User: The target is an endonuclease domain-containing protein from Nocardiaceae. Its site mixes greasy helical surface, charged side chains and an exposed strand edge, so a binder has to bury hydrocarbon while keeping polar groups satisfied.

Target sequence: MRIYRRTLPTVATYGGFRIVPIEQAFVDVAAVLPKPELEKFFDAAIGARIPWRRVAEICDISAGMKGMAALREQLRRCCPGTRSEPERIVARALTARNFRMAINARVGPFYGDLVDFRARVIVEIDGREFHSDPATFNNDRRRQNALVLEGWLVLRYSAATVLADLDRVVEEIITVVRRRRKSINSSSRTLPRN

Starting minibinder: SVKQAERDADELIEKGVGLVEILIEFAEAGNDAKKNKKLEKKYEKLKKKTLKVIKRLKKALKDGEIPKSLKRTIRKIINMAQNLLAAFQPAN

Predicted structure:
Amino acid sequence: MRIYRRTLPTVATYGGFRIVPIEQAFVDVAAVLPKPELEKFFDAAIGARIPWRRVAEICDISAGMKGMAALREQLRRCCPGTRSEPERIVARALTARNFRMAINARVGPFYGDLVDFRARVIVEIDGREFHSDPATFNNDRRRQNALVLEGWLVLRYSAATVLADLDRVVEEIITVVRRRRKSINSSSRTLPRN
Amino acid sequence: SVKQAERDADELIEKGVGLVEILIEFAEAGNDAKKNKKLEKKYEKLKKKTLKVIKRLKKALKDGEIPKSLKRTIRKIINMAQNLLAAFQPAN
């Protein structure tokens, strides 16, 4: 026998307030807002400002509660199928370490997820599932070869790797970019060498 | 006007997002008294702005120029914002 549970914590204390956990706040919003306004709310909020993984957990716990189907649809639209969620996680982690890369930046006829033009480093966060399309595969190879021939270093990370090992991914990116920035600066000096 | 009511409705949605952000910041701060004091101040400022927008929208509900369907939407957005404000209860 399955019982609907309203087992989410009703109150948690933080500072001078008794406050509802964020999970309960999302359930309350989803239960009240019409679909178009719920979309506006999530376009403004989810991903960069609110942890989508915690929203996904709420959807699992709250199955069958009013508004949860709409919330799951919004989560699916915002996270899978965009190249934004793993990219955004990496970009935020870089910013937290005072490190900047150009986001979704043009490189010749292509766009890179995260780009450092000075070091000629492109980071690609690949959320792809299985592909059976040979044209997509061949286009990726041609793009990659063109970038390498233009002197670009391309680092590729799967979405799974980003989610599982974020600190290592971010430290690797920073290390590679800083080393190449130093190397390129040294190469541009015209001093004679023996 | 209808356009002003729509803008105020969108503004209240944005205030709702801000209230949820403060919930996150409180959870991240935990029992850090200094951070919690700053967050309480931030919350009180946002609460004041949120209540002003709610007041304008409640006035708009009395305006005969605004379509019935938009009024229904406005009531739901107000309800959402009031629920979010109710999520912050003084501990005392």

How does this 92-residue design meet that problem?

Model: The structures, like the effect of each sequence change, are inferred by computation rather than measured. The binder's first helix lays I13, V17, V20 and I24 across a patch that includes target F41, I22 and I50, while binder D10 and E21 form salt bridges with target K40 and R49. The second helix meets target F17, and the third covers target V29 through E37. Near its C-terminus, the binder makes backbone hydrogen bonds with target G16, R18 and V20.

User: The first trial combines A27E and F88A. Any predicted binding penalty?

Model: None; it's a predicted bonus, and this variant becomes the working design. In the first helix, A27 only grazes target Y14, whereas glutamate rests against target Y14 and I22 and forms a salt bridge with R54. On the binder's strand, alanine gives up most of the contact F88 has with target F17 and I19. The new charge pair may outweigh that loss, but this trial cannot separate the substitutions.

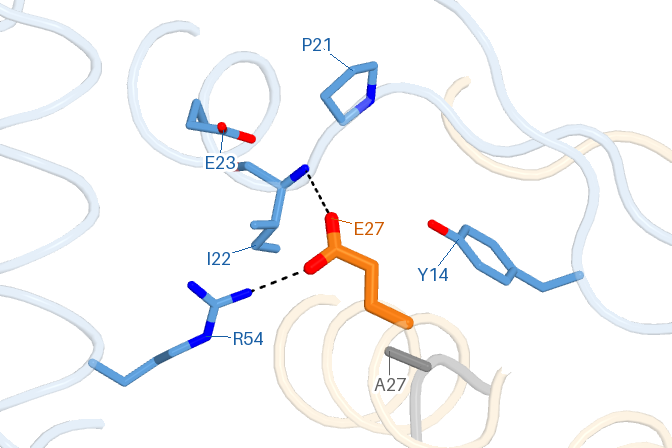
A27E near target Y14, I22 and R54, with the old side chain gray, the new one orange and target residues blue. The close-ups each come from a single predicted structure, whose polar contacts are dashed; the discussion ignores those that don't recur across predictions.

User: Is the E14Q variant predicted to bind worse than the working design?

Model: No, they're comparable, so E14 stays. This first-helix glutamate pairs with target R49, while neutral glutamine merely brushes target A44. That salt bridge appears dispensable.

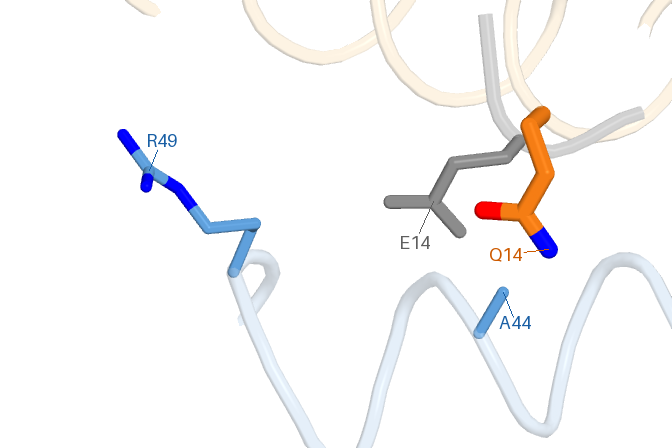
E14Q with target A44 and R49.

User: Do G16I and P90D together weaken the modelled interaction?

Model: Yes, they weaken it greatly in the prediction, and both are dropped. Binder G16, in the first helix, lightly touches target F41, and binder P90 skims the target's strand edge from G16 to R18. The variant cannot be placed reliably, so its contacts offer no explanation. Crowding by isoleucine or the loss of proline's rigidity could be responsible.

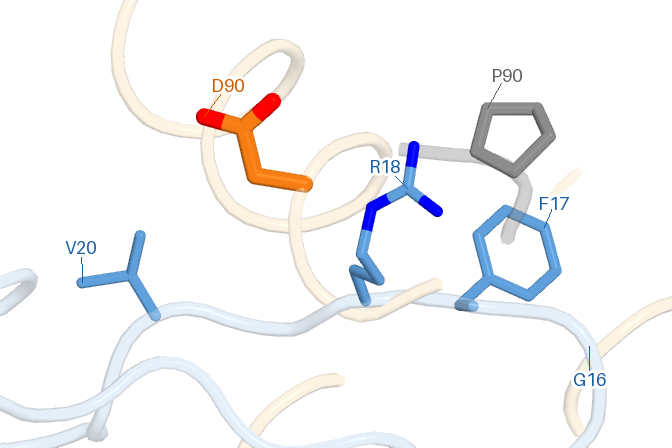
P90D, laid onto the earlier design's pose, beside target G16, F17 and R18.

User: Where does a variant with E40Q and A88Q land relative to the working design?

Model: Below it in predicted binding, so neither is kept. In the second helix, Q40 still lies against target F17 but lacks the glutamate's hydrogen bond to the backbone of target G16. Binder Q88, like the alanine, hardly engages the target strand. The pose also shifts: binder V20 and I24 gain contacts, but D10 loses its salt bridge to target K40 and I13 leaves target E37 and K40. The missing hydrogen bond may matter, though either substitution could be at fault.

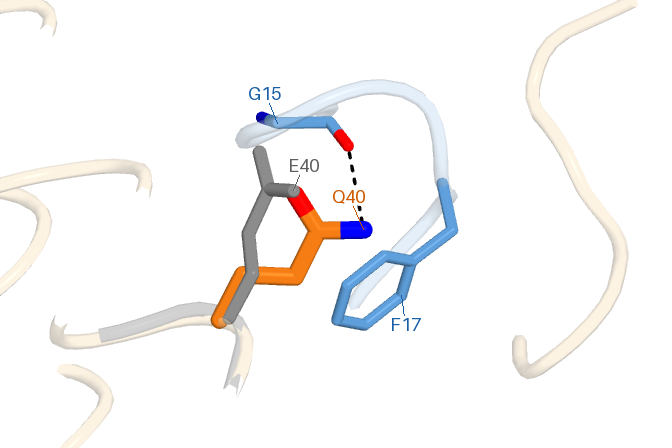
E40Q near target G15 and F17, with the old binder laid onto the new pose.

User: Any computed penalty from Y43F?

Model: None, and no bonus either, so Y43 remains. Either ring reaches from the second helix to target F17, suggesting that the hydroxyl adds little.

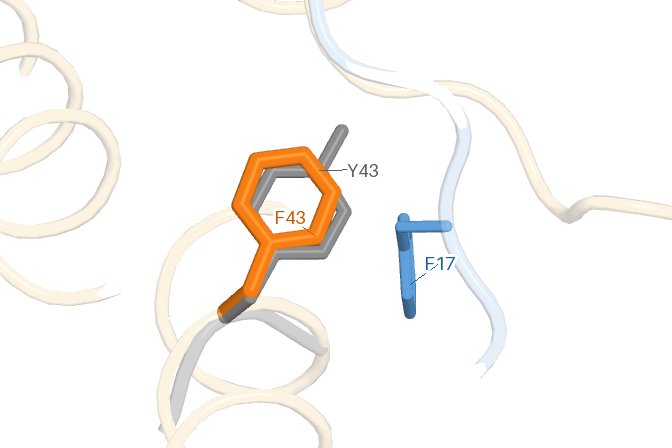
Y43F beside target F17.

User: Is E44L expected to bind worse than the working design?

Model: No, about equally, and it is not carried forward. Glutamate at this second-helix position scarcely reaches target F17. Leucine settles against that ring, as binder P90 now does too, but the added contact brings no clear benefit.

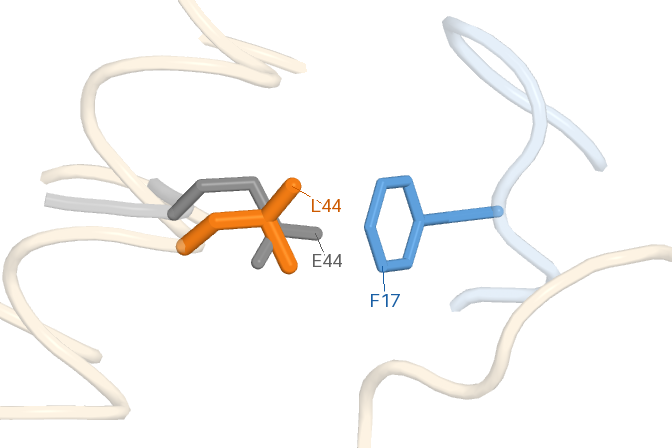
E44L beside target F17.

User: Does E14Y with I77F weaken the predicted interaction?

Model: Yes, by a wide margin, and the working design stands. Tyrosine trades the salt bridge to target R49 for contact with target A44. In the third helix, I77 lies against target E37; phenylalanine also reaches target L33, while binder I13 and T73 both lose touch with E37. The larger ring may disrupt its neighbours' fit, although this trial does not isolate it.

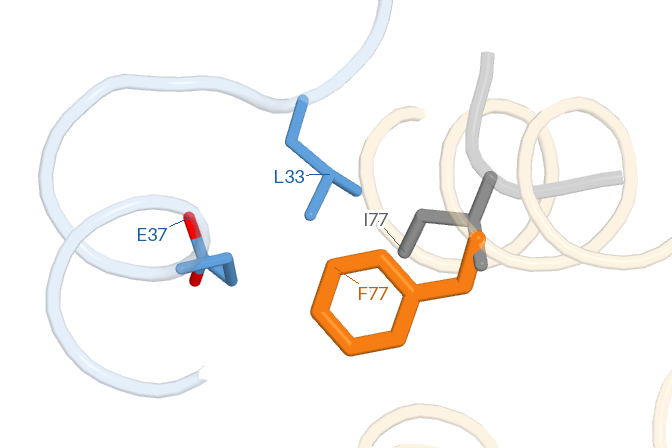
I77F with target L33 and E37.

User: Where does G16L plus I24T land?

Model: Below the working design in the prediction, so both are set aside. At binder position 16, leucine presses against target L33 and F41, where glycine only skims F41. Binder M80 gains contact with target D28 and V32 as binder N79 leaves V32. Further along the first helix, I24 covers target I22 and I50, but the smaller, polar threonine just grazes I22. Lost hydrophobic cover at 24, added bulk at 16, or both could explain the decline.

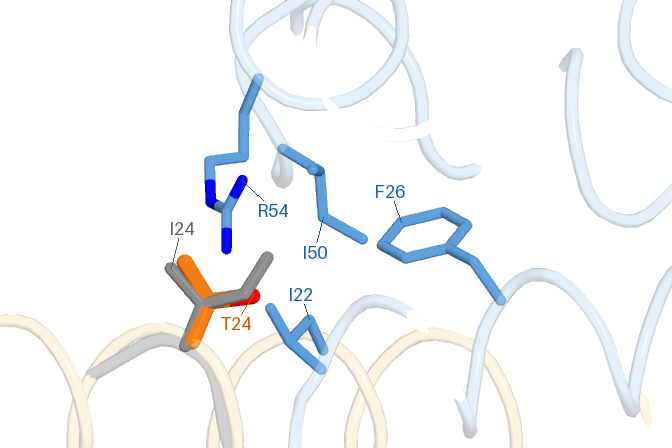
I24T with target I22, F26, I50 and R54.

User: Any predicted binding penalty from I24Y?

Model: None; the prediction is a bonus, and Y24 joins A27E and F88A in the working design. Tyrosine keeps the isoleucine's contacts with target I22 and I50 and extends to P51 and R54. An aromatic ring plausibly suits this spot because it can lie against proline and arginine while its hydroxyl tolerates water. The gain comes despite binder I13 parting from target K40, and binder F26 from target F17.

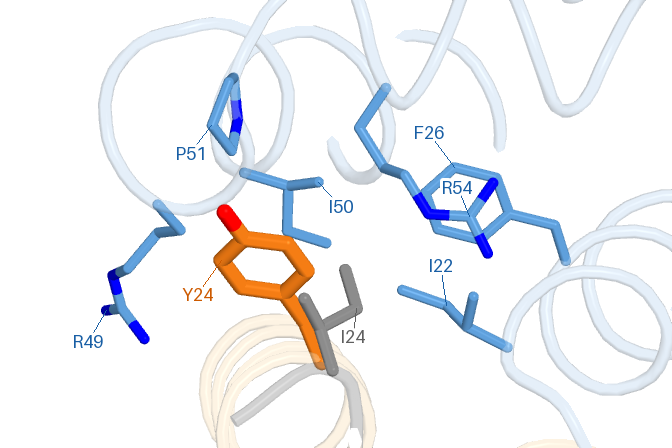
I24Y among target I22, I50, P51 and R54.

User: Is a variant with N79K and A88F predicted to bind worse than this working design?

Model: No, they're comparable, and neither substitution is adopted. In the third helix, lysine rests on target V32 just as asparagine does. Binder A88 now contacts target F17, and phenylalanine adds target I19. Elsewhere, binder I13 regains target K40 while Y24 loses target I22, so the changes may offset one another.

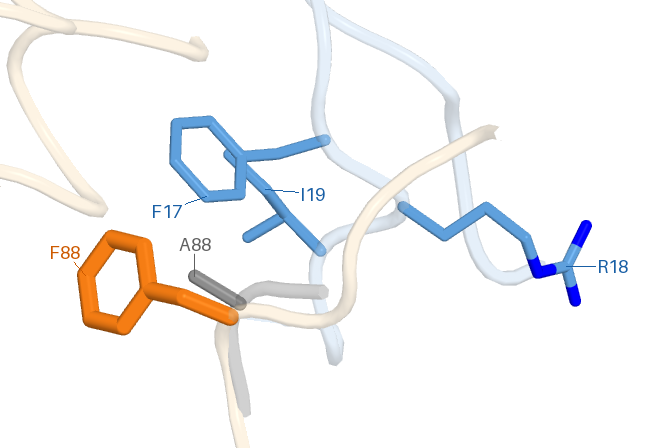
A88F with target F17, R18 and I19.

User: Does A88F alone weaken the modelled interaction?

Model: No, it is essentially unaffected, and A88 stays. The ring again adds target I19, and binder L23 picks up target I22 as Y24 loses it. Since restoring phenylalanine matters so little, A27E probably supplies the first trial's gain, though this comparison has Y24 present.

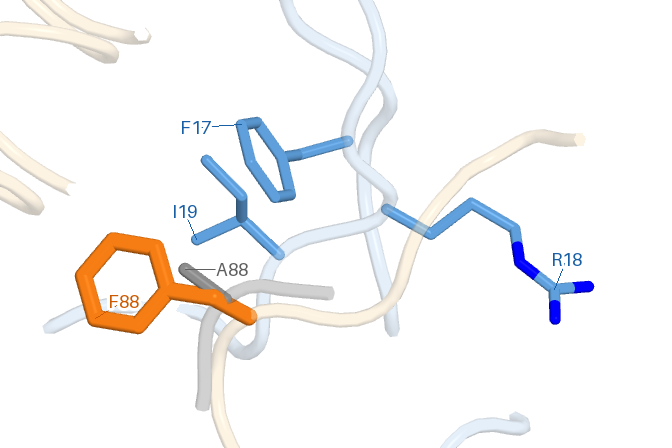
A88F as a single substitution, beside target F17, R18 and I19.

User: Where does A88Y with Q89I land?

Model: On par in predicted binding, leaving the working design unchanged. Tyrosine contacts target F17, as alanine does. Isoleucine keeps the backbone hydrogen bond to target R18 and adds side-chain contact there, while binder Y24 loses target I22. Strands pair through their backbones, which may explain the tolerance for these side chains.

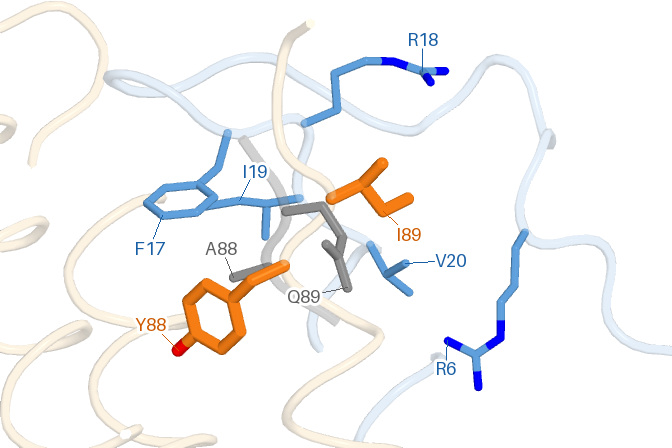
Q89I and A88Y near target F17, R18 and I19.

User: Any computed penalty from K38R?

Model: Neither a penalty nor a bonus, so K38 is retained. This second-helix position keeps its positive charge, and neither side chain makes lasting contact with the target.

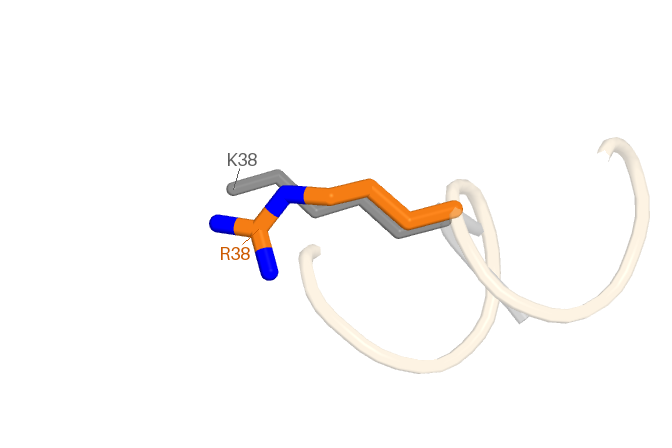
K38R, with no target residue close enough to be drawn.

User: Is E14K expected to bind worse than the working design?

Model: No, much the same, and it is not kept. Reversing the charge removes the salt bridge to target R49, and lysine finds no consistent partner. Binder E21 loses its bridge to R49 too, while contacts rearrange, with binder Y24 reaching target R49 and E21 reaching target I50. Either those bridges contribute little or the new contacts compensate.

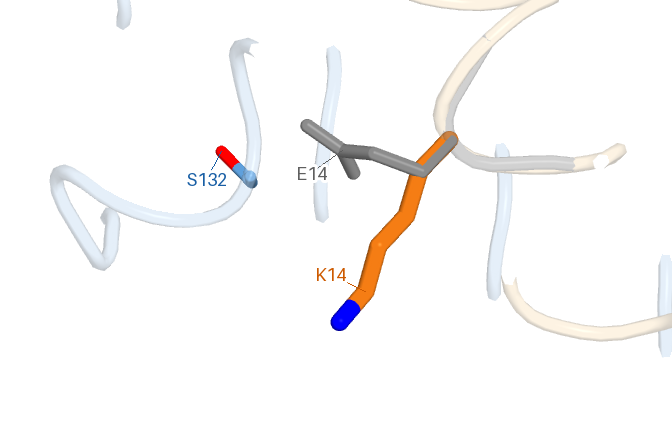
E14K and target S132, with the old binder laid onto the new pose.

User: Does N79D weaken the predicted interaction?

Model: No, it is virtually unchanged, so N79 remains. Aspartate exchanges contact with target V32 for a salt bridge to target R2, and binder I13 regains target K40. The new charge pair may only just repay the cost of shedding water.

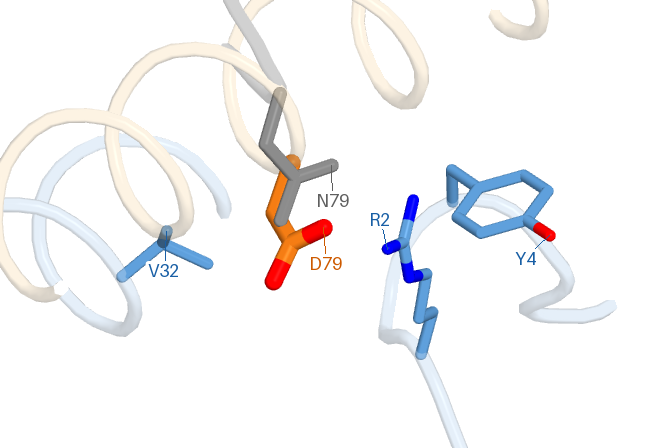
N79D with target R2, Y4 and V32.

User: Where does L84W plus Q89W land?

Model: Level with the working design in the prediction, and neither is taken up. In the third helix, L84 contacts target A25 and V29; tryptophan adds target V20 and D28, with a hydrogen bond to D28. Binder W89 keeps the backbone bond to target R18 and also leans on that residue. Binder L23 and F26 gain contacts, but E27 loses its contact with target Y14 and I22, including a hydrogen bond to the I22 backbone. Gains in one place may be cancelled in another.

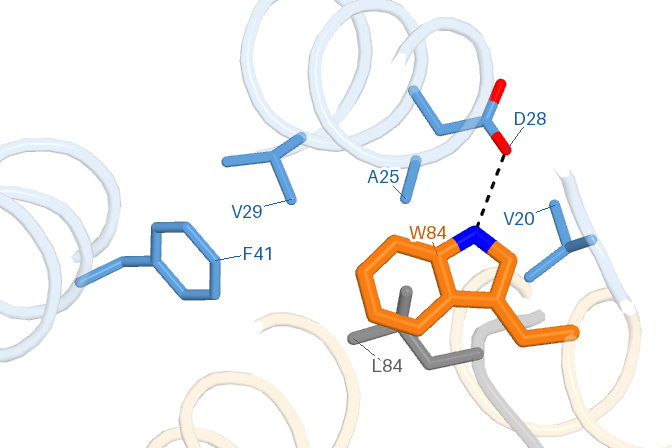
L84W among target V20, A25, D28 and V29.

User: Any predicted binding penalty from E14Y by itself?

Model: None, and no bonus either, so E14 stays. Tyrosine again swaps the bridge to target R49 for contact with target A44. Binder E25 replaces E21 as a partner for R49, and binder K42 brings a like charge near it. This tolerance points to I77F as the likelier cause of the earlier large drop, although that trial lacks Y24 and the two substitutions could interact.

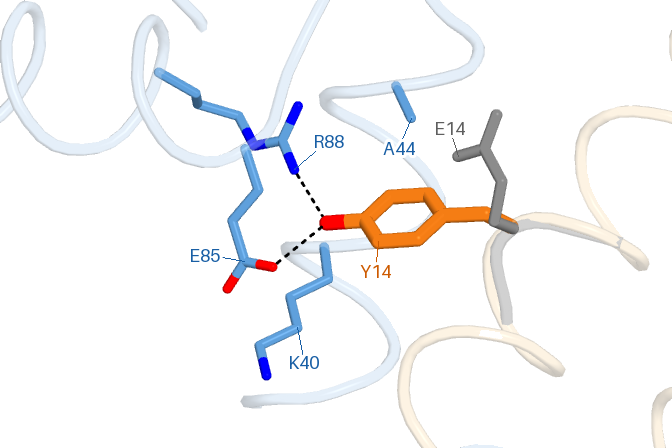
E14Y with target K40, A44, E85 and R88, the old binder laid onto the new pose.

User: Which design ranks highest overall?

Model: The one carrying I24Y, A27E and F88A. It is predicted to bind far better than the start, with a confidently modelled interface.

Final sequence: SVKQAERDADELIEKGVGLVEILYEFEEAGNDAKKNKKLEKKYEKLKKKTLKVIKRLKKALKDGEIPKSLKRTIRKIINMAQNLLAAAQPAN

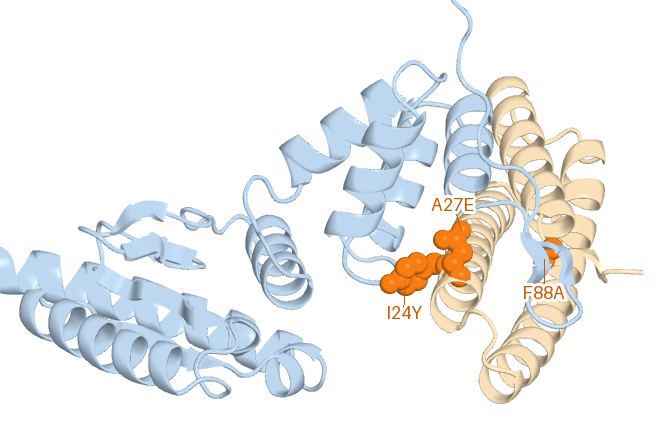
The whole final complex, with the target pale blue, the binder pale orange and side chains that differ from the start as orange spheres.

User: What does this target want from a binder?

Model: The predictions favor a hydrophobic first-helix face, with binder I13, V17 and V20 around target F41. They favor tyrosine at 24, spanning target I22, I50, P51 and R54, and probably glutamate at 27 to pair with R54, despite the like charge of nearby target E23. The best design also keeps nonpolar M80 and L84 over target V29, an aromatic ring at 43 against target F17, and backbone hydrogen bonds from binder 87, 89 and 91 along the target's strand edge.

Binder positions 14, 38, 44, 79, 88 and 89 accept other side chains, but extra contacts there bring no clear predicted gain. The change most clearly worth avoiding is phenylalanine at 77. Bulk at 16, threonine at 24, aspartate at 90 and glutamine at 40 or 88 also deserve caution, though all of these warnings rest on paired substitutions.